Residue replacements in a nanobody modelled against an Eikenella DUF2147 protein

The starting design is a 112-residue nanobody that sits across several strands and adjoining loops of its target, a DUF2147 domain-containing protein from Eikenella. All structures and binding changes described here are computed, and none is measured experimentally.

Target sequence: MKAFLPFLLLATALPAIARPPADFSGHWVGREVDGSIDNQFKMSLEQQGDTVSGKWSHSISRASQENVPDSSGKVRGIIRNGRLTLEYCTEKSPAPQSSLYPPCPQYHRSFGYYVLQSDDTLMERKDNGFRPETYIIWHRDRKN

Starting nanobody: EVQLVESGGGLVQAGGSLRLSCVASGITIGRHILAWYRQPPGNERDWVATIRGDDGRYADSVKGRFTVSRDNAKNTLYLQMNSLEPEDTATYYCWDSRATIWGQGTLVTVSS

Predicted starting complex, target first:
């Protein structure tokens, strides 16, 4: 019984990499720069079927001040019609009352929805009645 | 220097209204996520409202009575407070999530 059971055939693993599947899984980085303030956002997402789970972090750099400690937490979501809706909760924050999202395990829905624009680009958007508004453009962080 | 300065607080009777302002300097609030918090006497700061773009979100205790808004040309965040109750008595603070800074606060006292 301890000998290998080599039944999971090599045929289930593709040796040549096809174009990556168009899904939300991966490590995503977004940035917003406003004057001397540099906000870096990260998400690590895992998609299973129509559900998504993962983690988020937020780092702030200021040119003339000490760095603010990072915020981080959990994220979950649902995909419908090619749109991912995320909810966030906070595990770490510089101050508990300064977080946008409630302490885990309570979640708060994000302001926008997410759409894959390409294998490497995730758009965070909001419908404003007549046309979508882009909040953050997220880029997939790949081991090149 | 980055600053947030709240104003518009004061004494008001129950059922009244106030409009709070938060003027930012040293940053452009643009599409920042901005929030109002309040700290009742002797208590922790409680979340009141958050805005991103034109999308406002509210604590259950203030829904239907409070409206958060912004004027990017004036670099200013607003909180319109209607149907005020004594439980709304607090120091109100604005907060910018991108800069992670607070204003000095403005006191609102609602008397019955």
């Amino acid at each position: 019984m301890k000998a290998f059971l080599p039944f999971l055939l090599l045929a289930t693993a593709l040796p040549a990499i096809a174009r990556p599947p168009a899904d939300f899984s991966g490590h995503w980085v977004g940035r917003e720069v406003d004057g001397s303030i540099d906000n870096q956002f990260k998400m690590s997402l895992e998609q299973q079927g129509d559900t998504v789970s993962g983690k988020w972090s937020h780092s702030i750099s200021r040119a003339s001040q000490e760095n603010v400690p990072d915020s981080s937490g959990k994220v979950r979501g649902i995909i419908r019609n090619g749109r991912l809706t995320l909810e966030y909760c906070t595990e770490k924050s510089p101050a508990p009352q300064s977080s946008l999202y409630p302490p885990c395990p309570q979640y708060h829905r994000s302001f926008g929805y997410y759409v894959l624009q390409s294998d490497d680009t995730l758009m965070e958007r909001k419908d404003n009645g007549f046309r979508p508004e882009t909040y953050i453009i997220w880029h997939r962080d790949r081991k090149n | 220097e980055v600053q947030l300065v709240e104003s518009g607080g004061g004494l008001v009777q129950a059922g009244g209204s106030l409009r709070l302002s938060c003027v930012a300097s040293g940053i452009t609030i643009g599409r920042h996520i901005l929030a109002w918090y309040r700290q009742p006497p002797g208590n922790e700061r409680d979340w009141v409202a958050t805005i991103r773009g034109d999308d406002g979100r509210y604590a259950d205790s203030v829904k239907g009575r409070f409206t958060v808004s912004r004027d990017n040309a004036k670099n200013t965040l607003y909180l319109q407070m209607n149907s005020l109750e004594p439980e709304d008595t607090a120091t109100y603070y604005c907060w910018d999530s991108r800069a992670t800074i607070w204003g000095q606060g403005t006191l609102v006292t609602v008397s019955s």

Numbering runs sequentially along each chain and follows no antibody scheme. In CDR1, His32 hydrogen-bonds to target Asp34, and Ile33 rests against target Leu100 and Phe111. CDR2 also gathers around Phe111, with its Arg52 and Asp55 forming salt bridges to target Glu124 and Lys126, respectively. In CDR3, Trp95 lies along the target loop at Ser98 to Leu100, while Arg98 pairs with target Glu32. Framework residues Tyr37 and Trp102 meet the same loop near target Gln97. Each candidate is made from, and compared with, the best design so far, called the incumbent.

The first candidate, p.Arg98Trp in CDR3, is predicted to strengthen binding and becomes the incumbent. The salt bridge to target Glu32 is lost, but the tryptophan lies against that residue, keeps contact with target Asn39 and Phe41, and reaches target Ile136. It also gains a backbone hydrogen bond to Asn39. A broad aromatic surface appears to suit this patch better than a flexible, charged side chain.

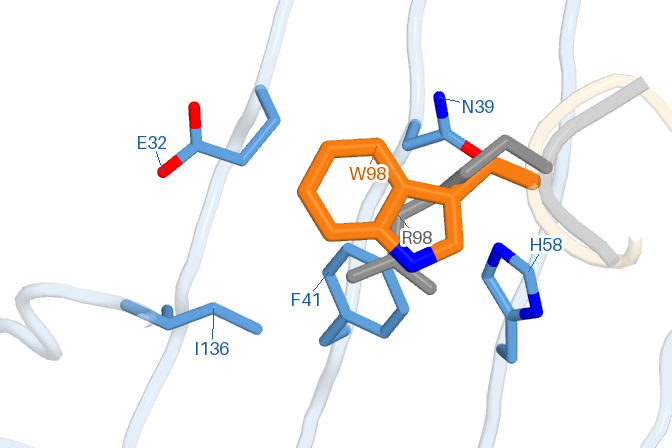
The p.Arg98Trp site, with the old side chain in gray, the new one in orange, and target Glu32, Asn39, Phe41, His58 and Ile136 in blue. Here and below, any dashes link polar atoms that lie close in one sampled model; the description keeps to bonds found in a majority of the models.

Combining p.Arg57Glu in CDR2 with p.Ser97Ala in CDR3 greatly increases predicted affinity, and both replacements are carried forward. Binder Arg57 contacts target Phe111 and the nearby backbone, but holds its positive charge close to target Arg109. Glutamate removes that likely repulsion and hydrogen-bonds to target Ser99 and His108. Binder residue 97 only grazes the target in either form, while binder Trp95 gains a hydrogen bond to target Tyr101. Charge relief is a plausible explanation, although neither replacement is tested alone.

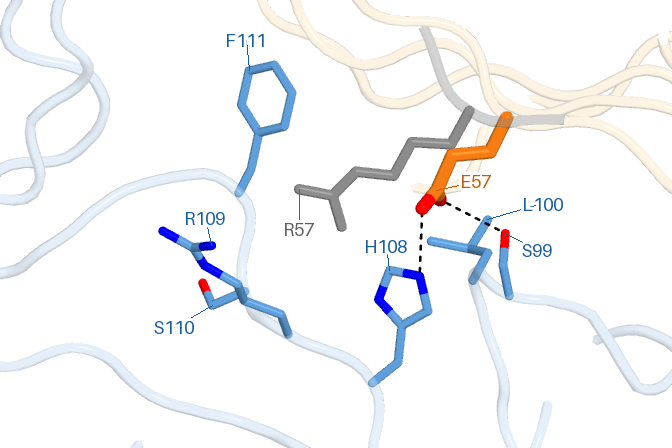
The p.Arg57Glu site with target Ser99, His108, Arg109 and Phe111.

The CDR1 replacement p.Thr28Asn is predicted to be neutral, so the incumbent stays. A backbone hydrogen bond to target Asp34 gives way to a marginal contact, which suggests that this bond contributes little by itself.

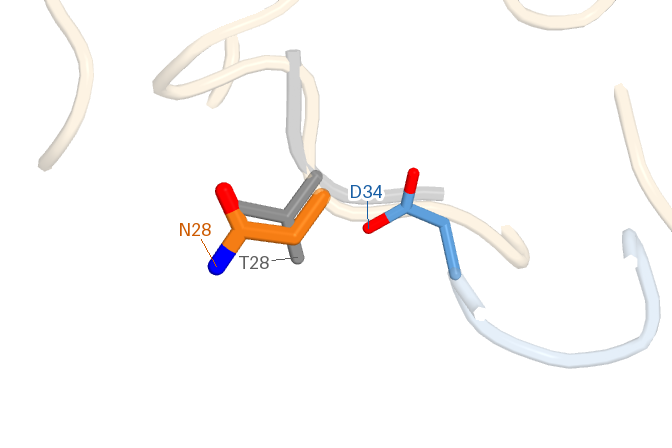
The p.Thr28Asn site beside target Asp34.

A candidate carrying p.Thr28Val and the CDR3 replacement p.Thr100Pro ranks far lower and is set aside. Valine also loses the bond to target Asp34. Proline keeps contact with target Ile60 but exchanges target Asp70 for Val68, and the nanobody shifts, with its Tyr37 losing hold of target Pro96. Since losing the Asp34 bond is tolerated with asparagine, the backbone constraint of proline is the likelier cause, though this remains an inference.

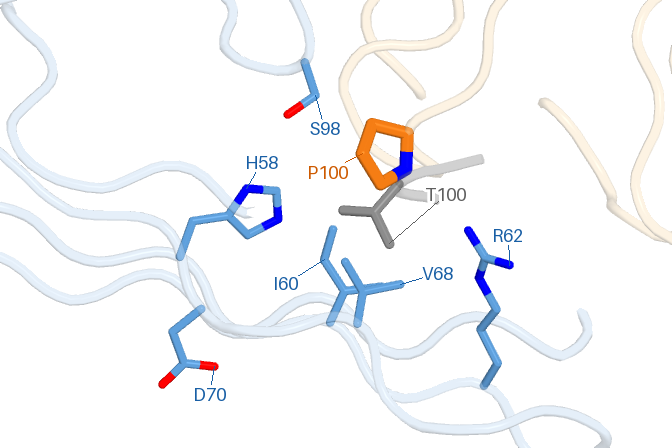
The p.Thr100Pro site with target Ile60, Val68 and Asp70.

Together, p.Gly53Arg and p.Glu57Tyr in CDR2 are predicted to weaken binding sharply. In the incumbent, Gly53 lies at the fringe of target Phe111 and Tyr135, and Glu57 bonds to target Ser99 and His108. The candidate cannot be placed reliably on the target, so its contacts offer no explanation. Crowding at position 53 and loss of the glutamate's bonds are both possible.

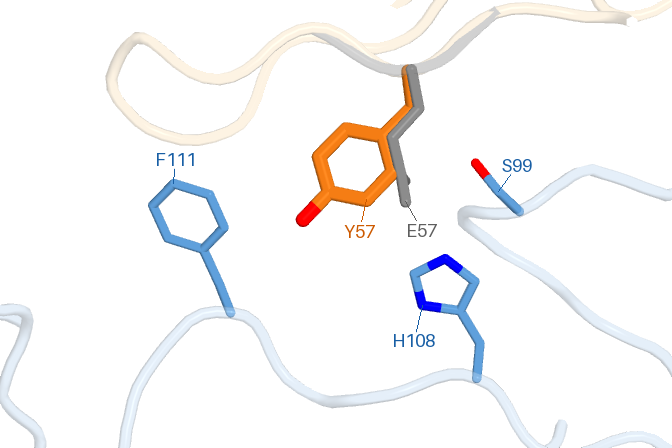
The p.Glu57Tyr variant laid onto the earlier design's pose, with target Ser99, His108 and Phe111.

With p.Arg31Phe in CDR1, predicted affinity decreases steeply. The incumbent's arginine forms a salt bridge with target Glu32 and a hydrogen bond to the backbone of target Tyr135. A phenyl ring can supply neither, which may account for the decline, but the candidate has no dependable pose to confirm this.

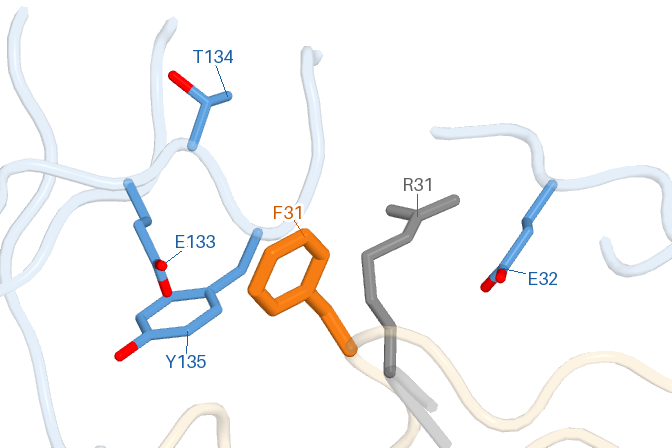
The p.Arg31Phe site with target Glu32, Glu133, Thr134 and Tyr135.

The CDR3 replacement p.Ala99Val is expected to reduce affinity and is not kept. The backbone hydrogen bond to target Arg62 persists and valine adds contact with target Ile37, but neighbouring binder Thr100 loses contact with target Ile60. The branched side chain may gain its own packing at its neighbour's expense.

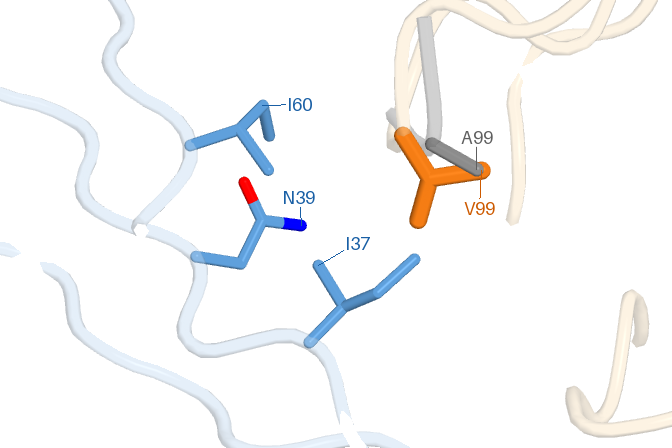
The p.Ala99Val site with target Ile37, Asn39 and Ile60.

Pairing p.Ile33Tyr in CDR1 with p.Thr100Leu in CDR3 is predicted to be beneficial, and this candidate becomes the incumbent. Tyrosine keeps the isoleucine's contact with target Leu100 and extends to target Phe111. The new binder leucine retains the threonine's contacts with target Ile60 and Asp70 and adds target His58 and Pro94. Elsewhere, binder Thr50 gains a hydrogen bond to target Ser99. Both larger side chains seem to fill the interface more fully, but their contributions are not separated.

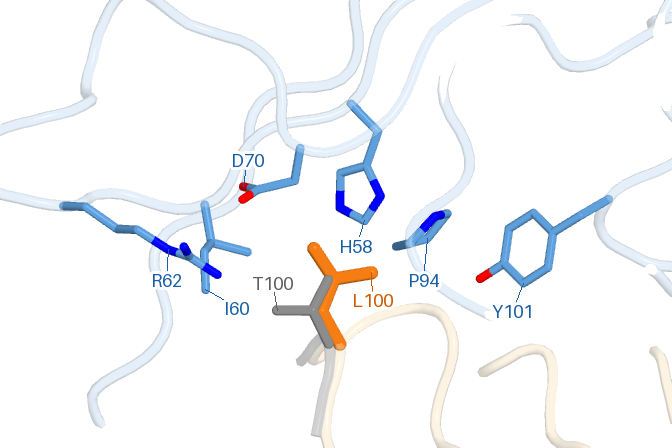
The p.Thr100Leu site with target His58, Ile60, Asp70 and Pro94.

The p.Tyr33Asp candidate ranks about level with the incumbent, which keeps its tyrosine. Aspartate still touches target Leu100 but not Phe111. Binder Arg52 trades its hydrogen bond with the target Arg109 backbone for bonds to target Tyr88 and the Ser99 backbone, and binder Asp55 loses its salt bridge. The ring at position 33 thus appears dispensable, hinting that the leucine matters more in the preceding gain.

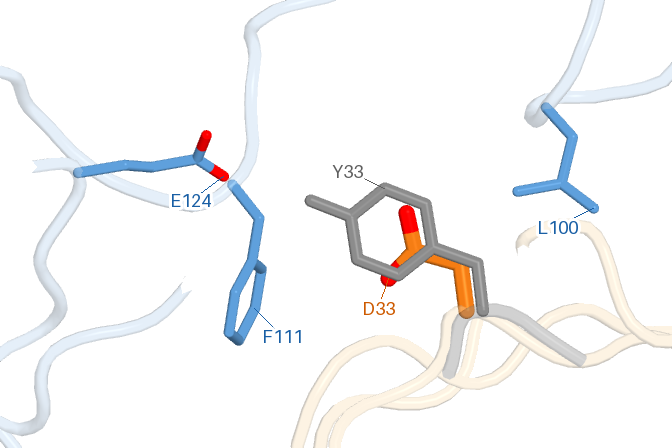
The p.Tyr33Asp site with target Leu100, Phe111 and Glu124.

Introducing p.Leu34Tyr in CDR1 with p.Thr50Ser in CDR2 is predicted to be strongly deleterious. The incumbent's Leu34 only brushes target Leu100, whereas its Thr50 sits against that leucine and bonds to target Ser99. No trustworthy complex emerges for the candidate. Serine lacks the threonine's methyl group and tyrosine may disturb the nanobody's own packing, so either could be responsible.

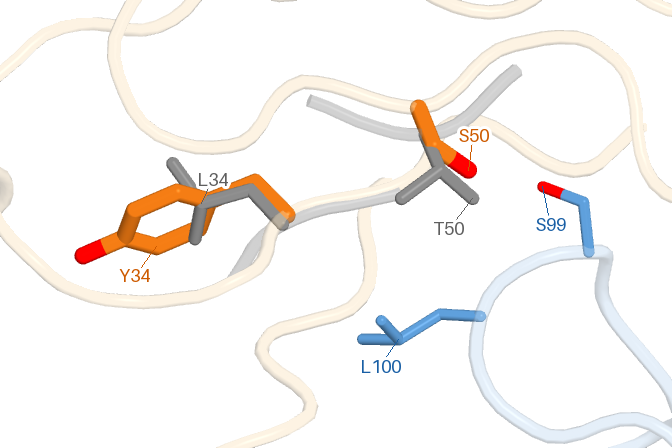
The p.Leu34Tyr and p.Thr50Ser sites with target Ser99 and Leu100.

In CDR3, p.Trp95Met is expected to reduce affinity substantially. Tryptophan lies against target Pro94, Ala95 and Tyr101 and hydrogen-bonds to the tyrosine, while methionine makes only glancing contacts with this loop. Binder Leu100 also exchanges target Asp70 for Val68. The loop appears to favor the indole's flat surface and hydrogen-bond donor, both of which methionine lacks.

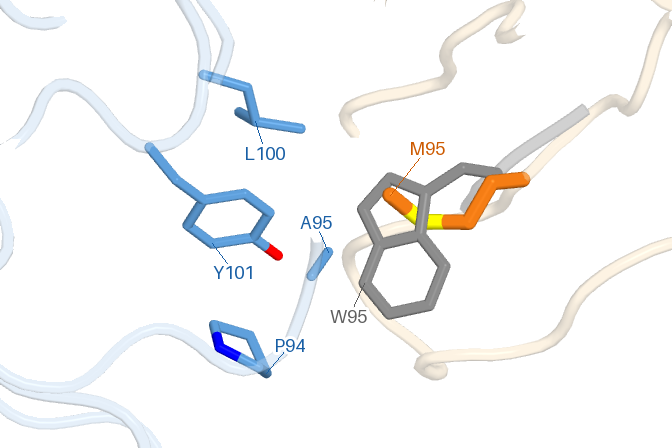
The p.Trp95Met site with target Pro94, Ala95, Leu100 and Tyr101.

The CDR1 pair p.Arg31Gly and p.Tyr33Leu ranks far below the incumbent. Before replacement, Arg31 rests on target Tyr135 and Tyr33 on target Leu100 and Phe111; afterwards, the binding arrangement is uncertain. Because position 33 accepts aspartate and position 31 fares poorly with phenylalanine, loss of the arginine is the more plausible cause.

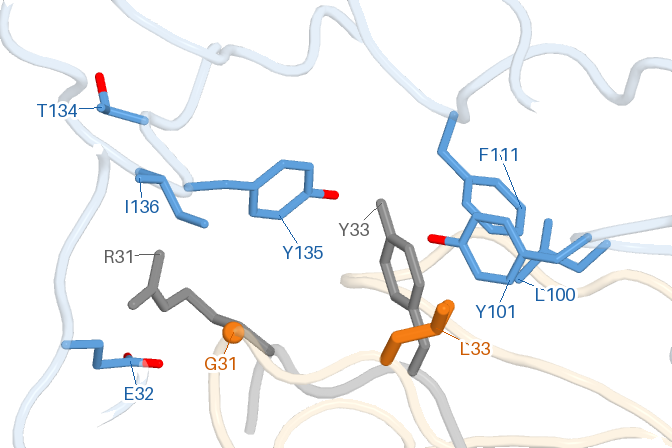
The p.Arg31Gly and p.Tyr33Leu sites with target Glu32, Leu100, Phe111 and Tyr135.

With p.Thr50Tyr and p.Glu57Gln in CDR2, predicted affinity decreases greatly. Tyrosine keeps contact with target Leu100 but loses the bond to target Ser99, while glutamine bonds to Ser99 but no longer to target His108. Binder Tyr37, Arg52 and Trp95 also lose hydrogen bonds to the target. Added bulk, lost charge or both may unsettle the polar network along this loop.

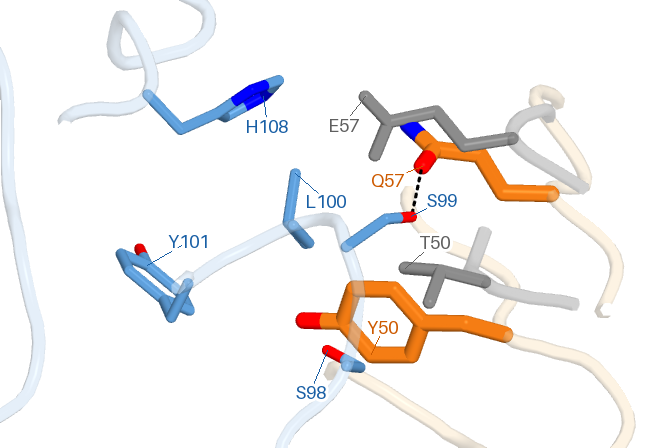
The p.Thr50Tyr and p.Glu57Gln sites with target Ser98, Ser99, Leu100, Tyr101 and His108.

A candidate with p.Ile27Asn in CDR1 and p.Ala97Leu in CDR3 is predicted to weaken binding severely. The incumbent's Ile27 leans on target Asp34, and its Ala97 lightly touches target His58, Leu100 and Tyr101. Leucine may be too large for that space, but without a reliable pose the cause is unresolved.

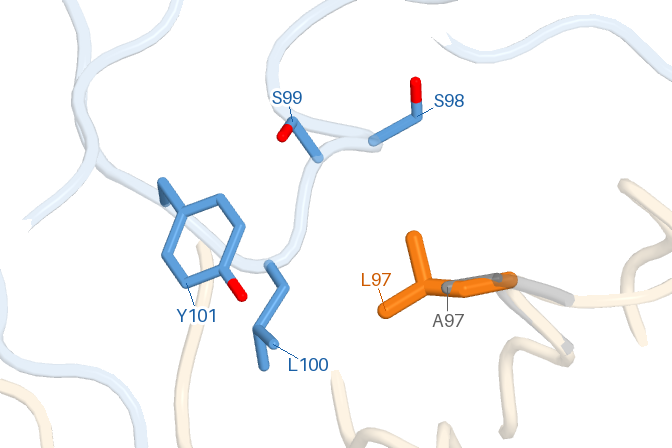
The p.Ala97Leu site with target Ser98, Ser99, Leu100 and Tyr101.

The CDR2 combination of p.Thr50Ser and p.Asp55Leu ranks much lower and yields no well-defined complex. Leucine cannot reproduce the aspartate's salt bridge to target Lys126, although that bridge also disappears in the neutral p.Tyr33Asp candidate. Both candidates containing Ser50 fare badly, which suggests that threonine's fit against target Ser99 and Leu100 matters, but neither isolates it.

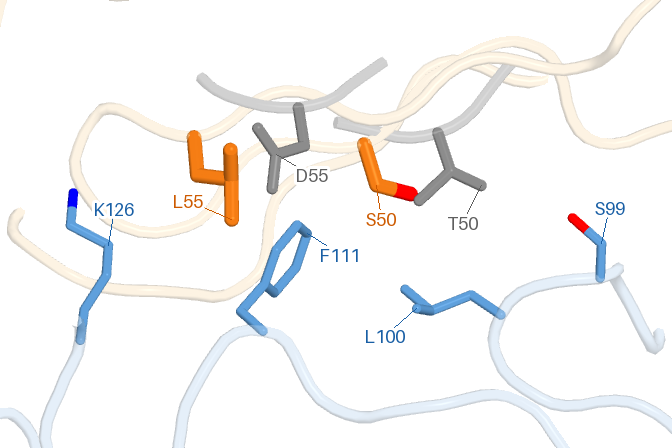
The p.Thr50Ser and p.Asp55Leu sites with target Ser99, Leu100, Phe111 and Lys126.

The CDR3 replacement p.Ala97Phe is predicted to be highly deleterious. Where alanine makes only light contact, phenylalanine presses on target Tyr101 and gains a backbone hydrogen bond to target His58. However, binder Tyr37, Thr50 and Arg52 lose their respective bonds to target Ser98, Ser99 and the Arg109 backbone. The ring probably wedges the surfaces apart, costing more than it adds.

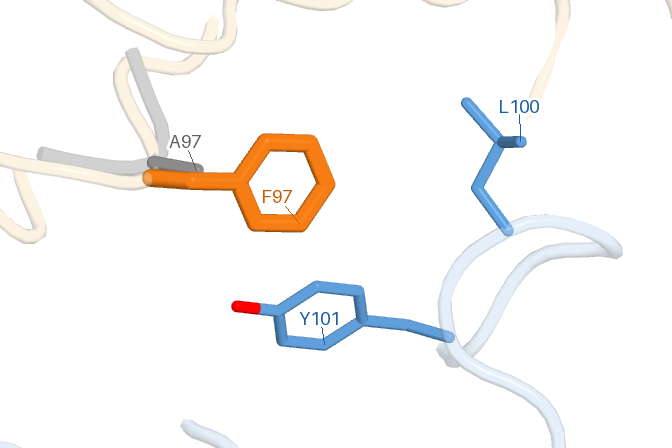
The p.Ala97Phe site with target Leu100 and Tyr101.

The best design overall carries p.Ile33Tyr, p.Arg57Glu, p.Ser97Ala, p.Arg98Trp and p.Thr100Leu. It ranks far higher than the starting nanobody, and its interface is predicted with confidence.

Final nanobody: EVQLVESGGGLVQAGGSLRLSCVASGITIGRHYLAWYRQPPGNERDWVATIRGDDGEYADSVKGRFTVSRDNAKNTLYLQMNSLEPEDTATYYCWDAWALIWGQGTLVTVSS

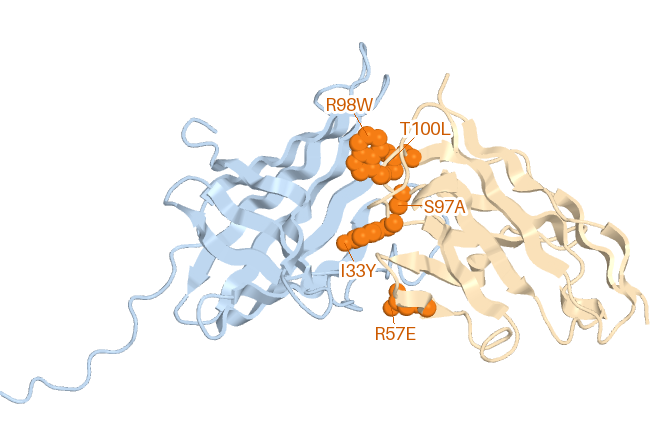
The whole final complex, with the target in pale blue, the binder in pale orange and the side chains that differ from the start as orange spheres.

Against this target, the predictions favor large nonpolar side chains at specific CDR3 positions: tryptophan at 95 against target Pro94, Ala95 and Tyr101, tryptophan at 98 across target Glu32, Asn39 and Phe41, and probably leucine at 100 beside target His58 and Ile60. They also favor arginine at binder position 31, near target Tyr135. In CDR2, where the evidence comes from paired replacements, they favor threonine at 50 and glutamate at 57 to hydrogen-bond with the target around Ser99 and His108, and disfavor a positive residue at 57 beside target Arg109. Binder position 97 is best kept small, whereas 28 tolerates asparagine and 33 tolerates aspartate. The changes to avoid are removal of binder Arg31 or Trp95, added bulk at 97 or 99, and probably proline at 100, since a new local contact may not repay those it displaces elsewhere.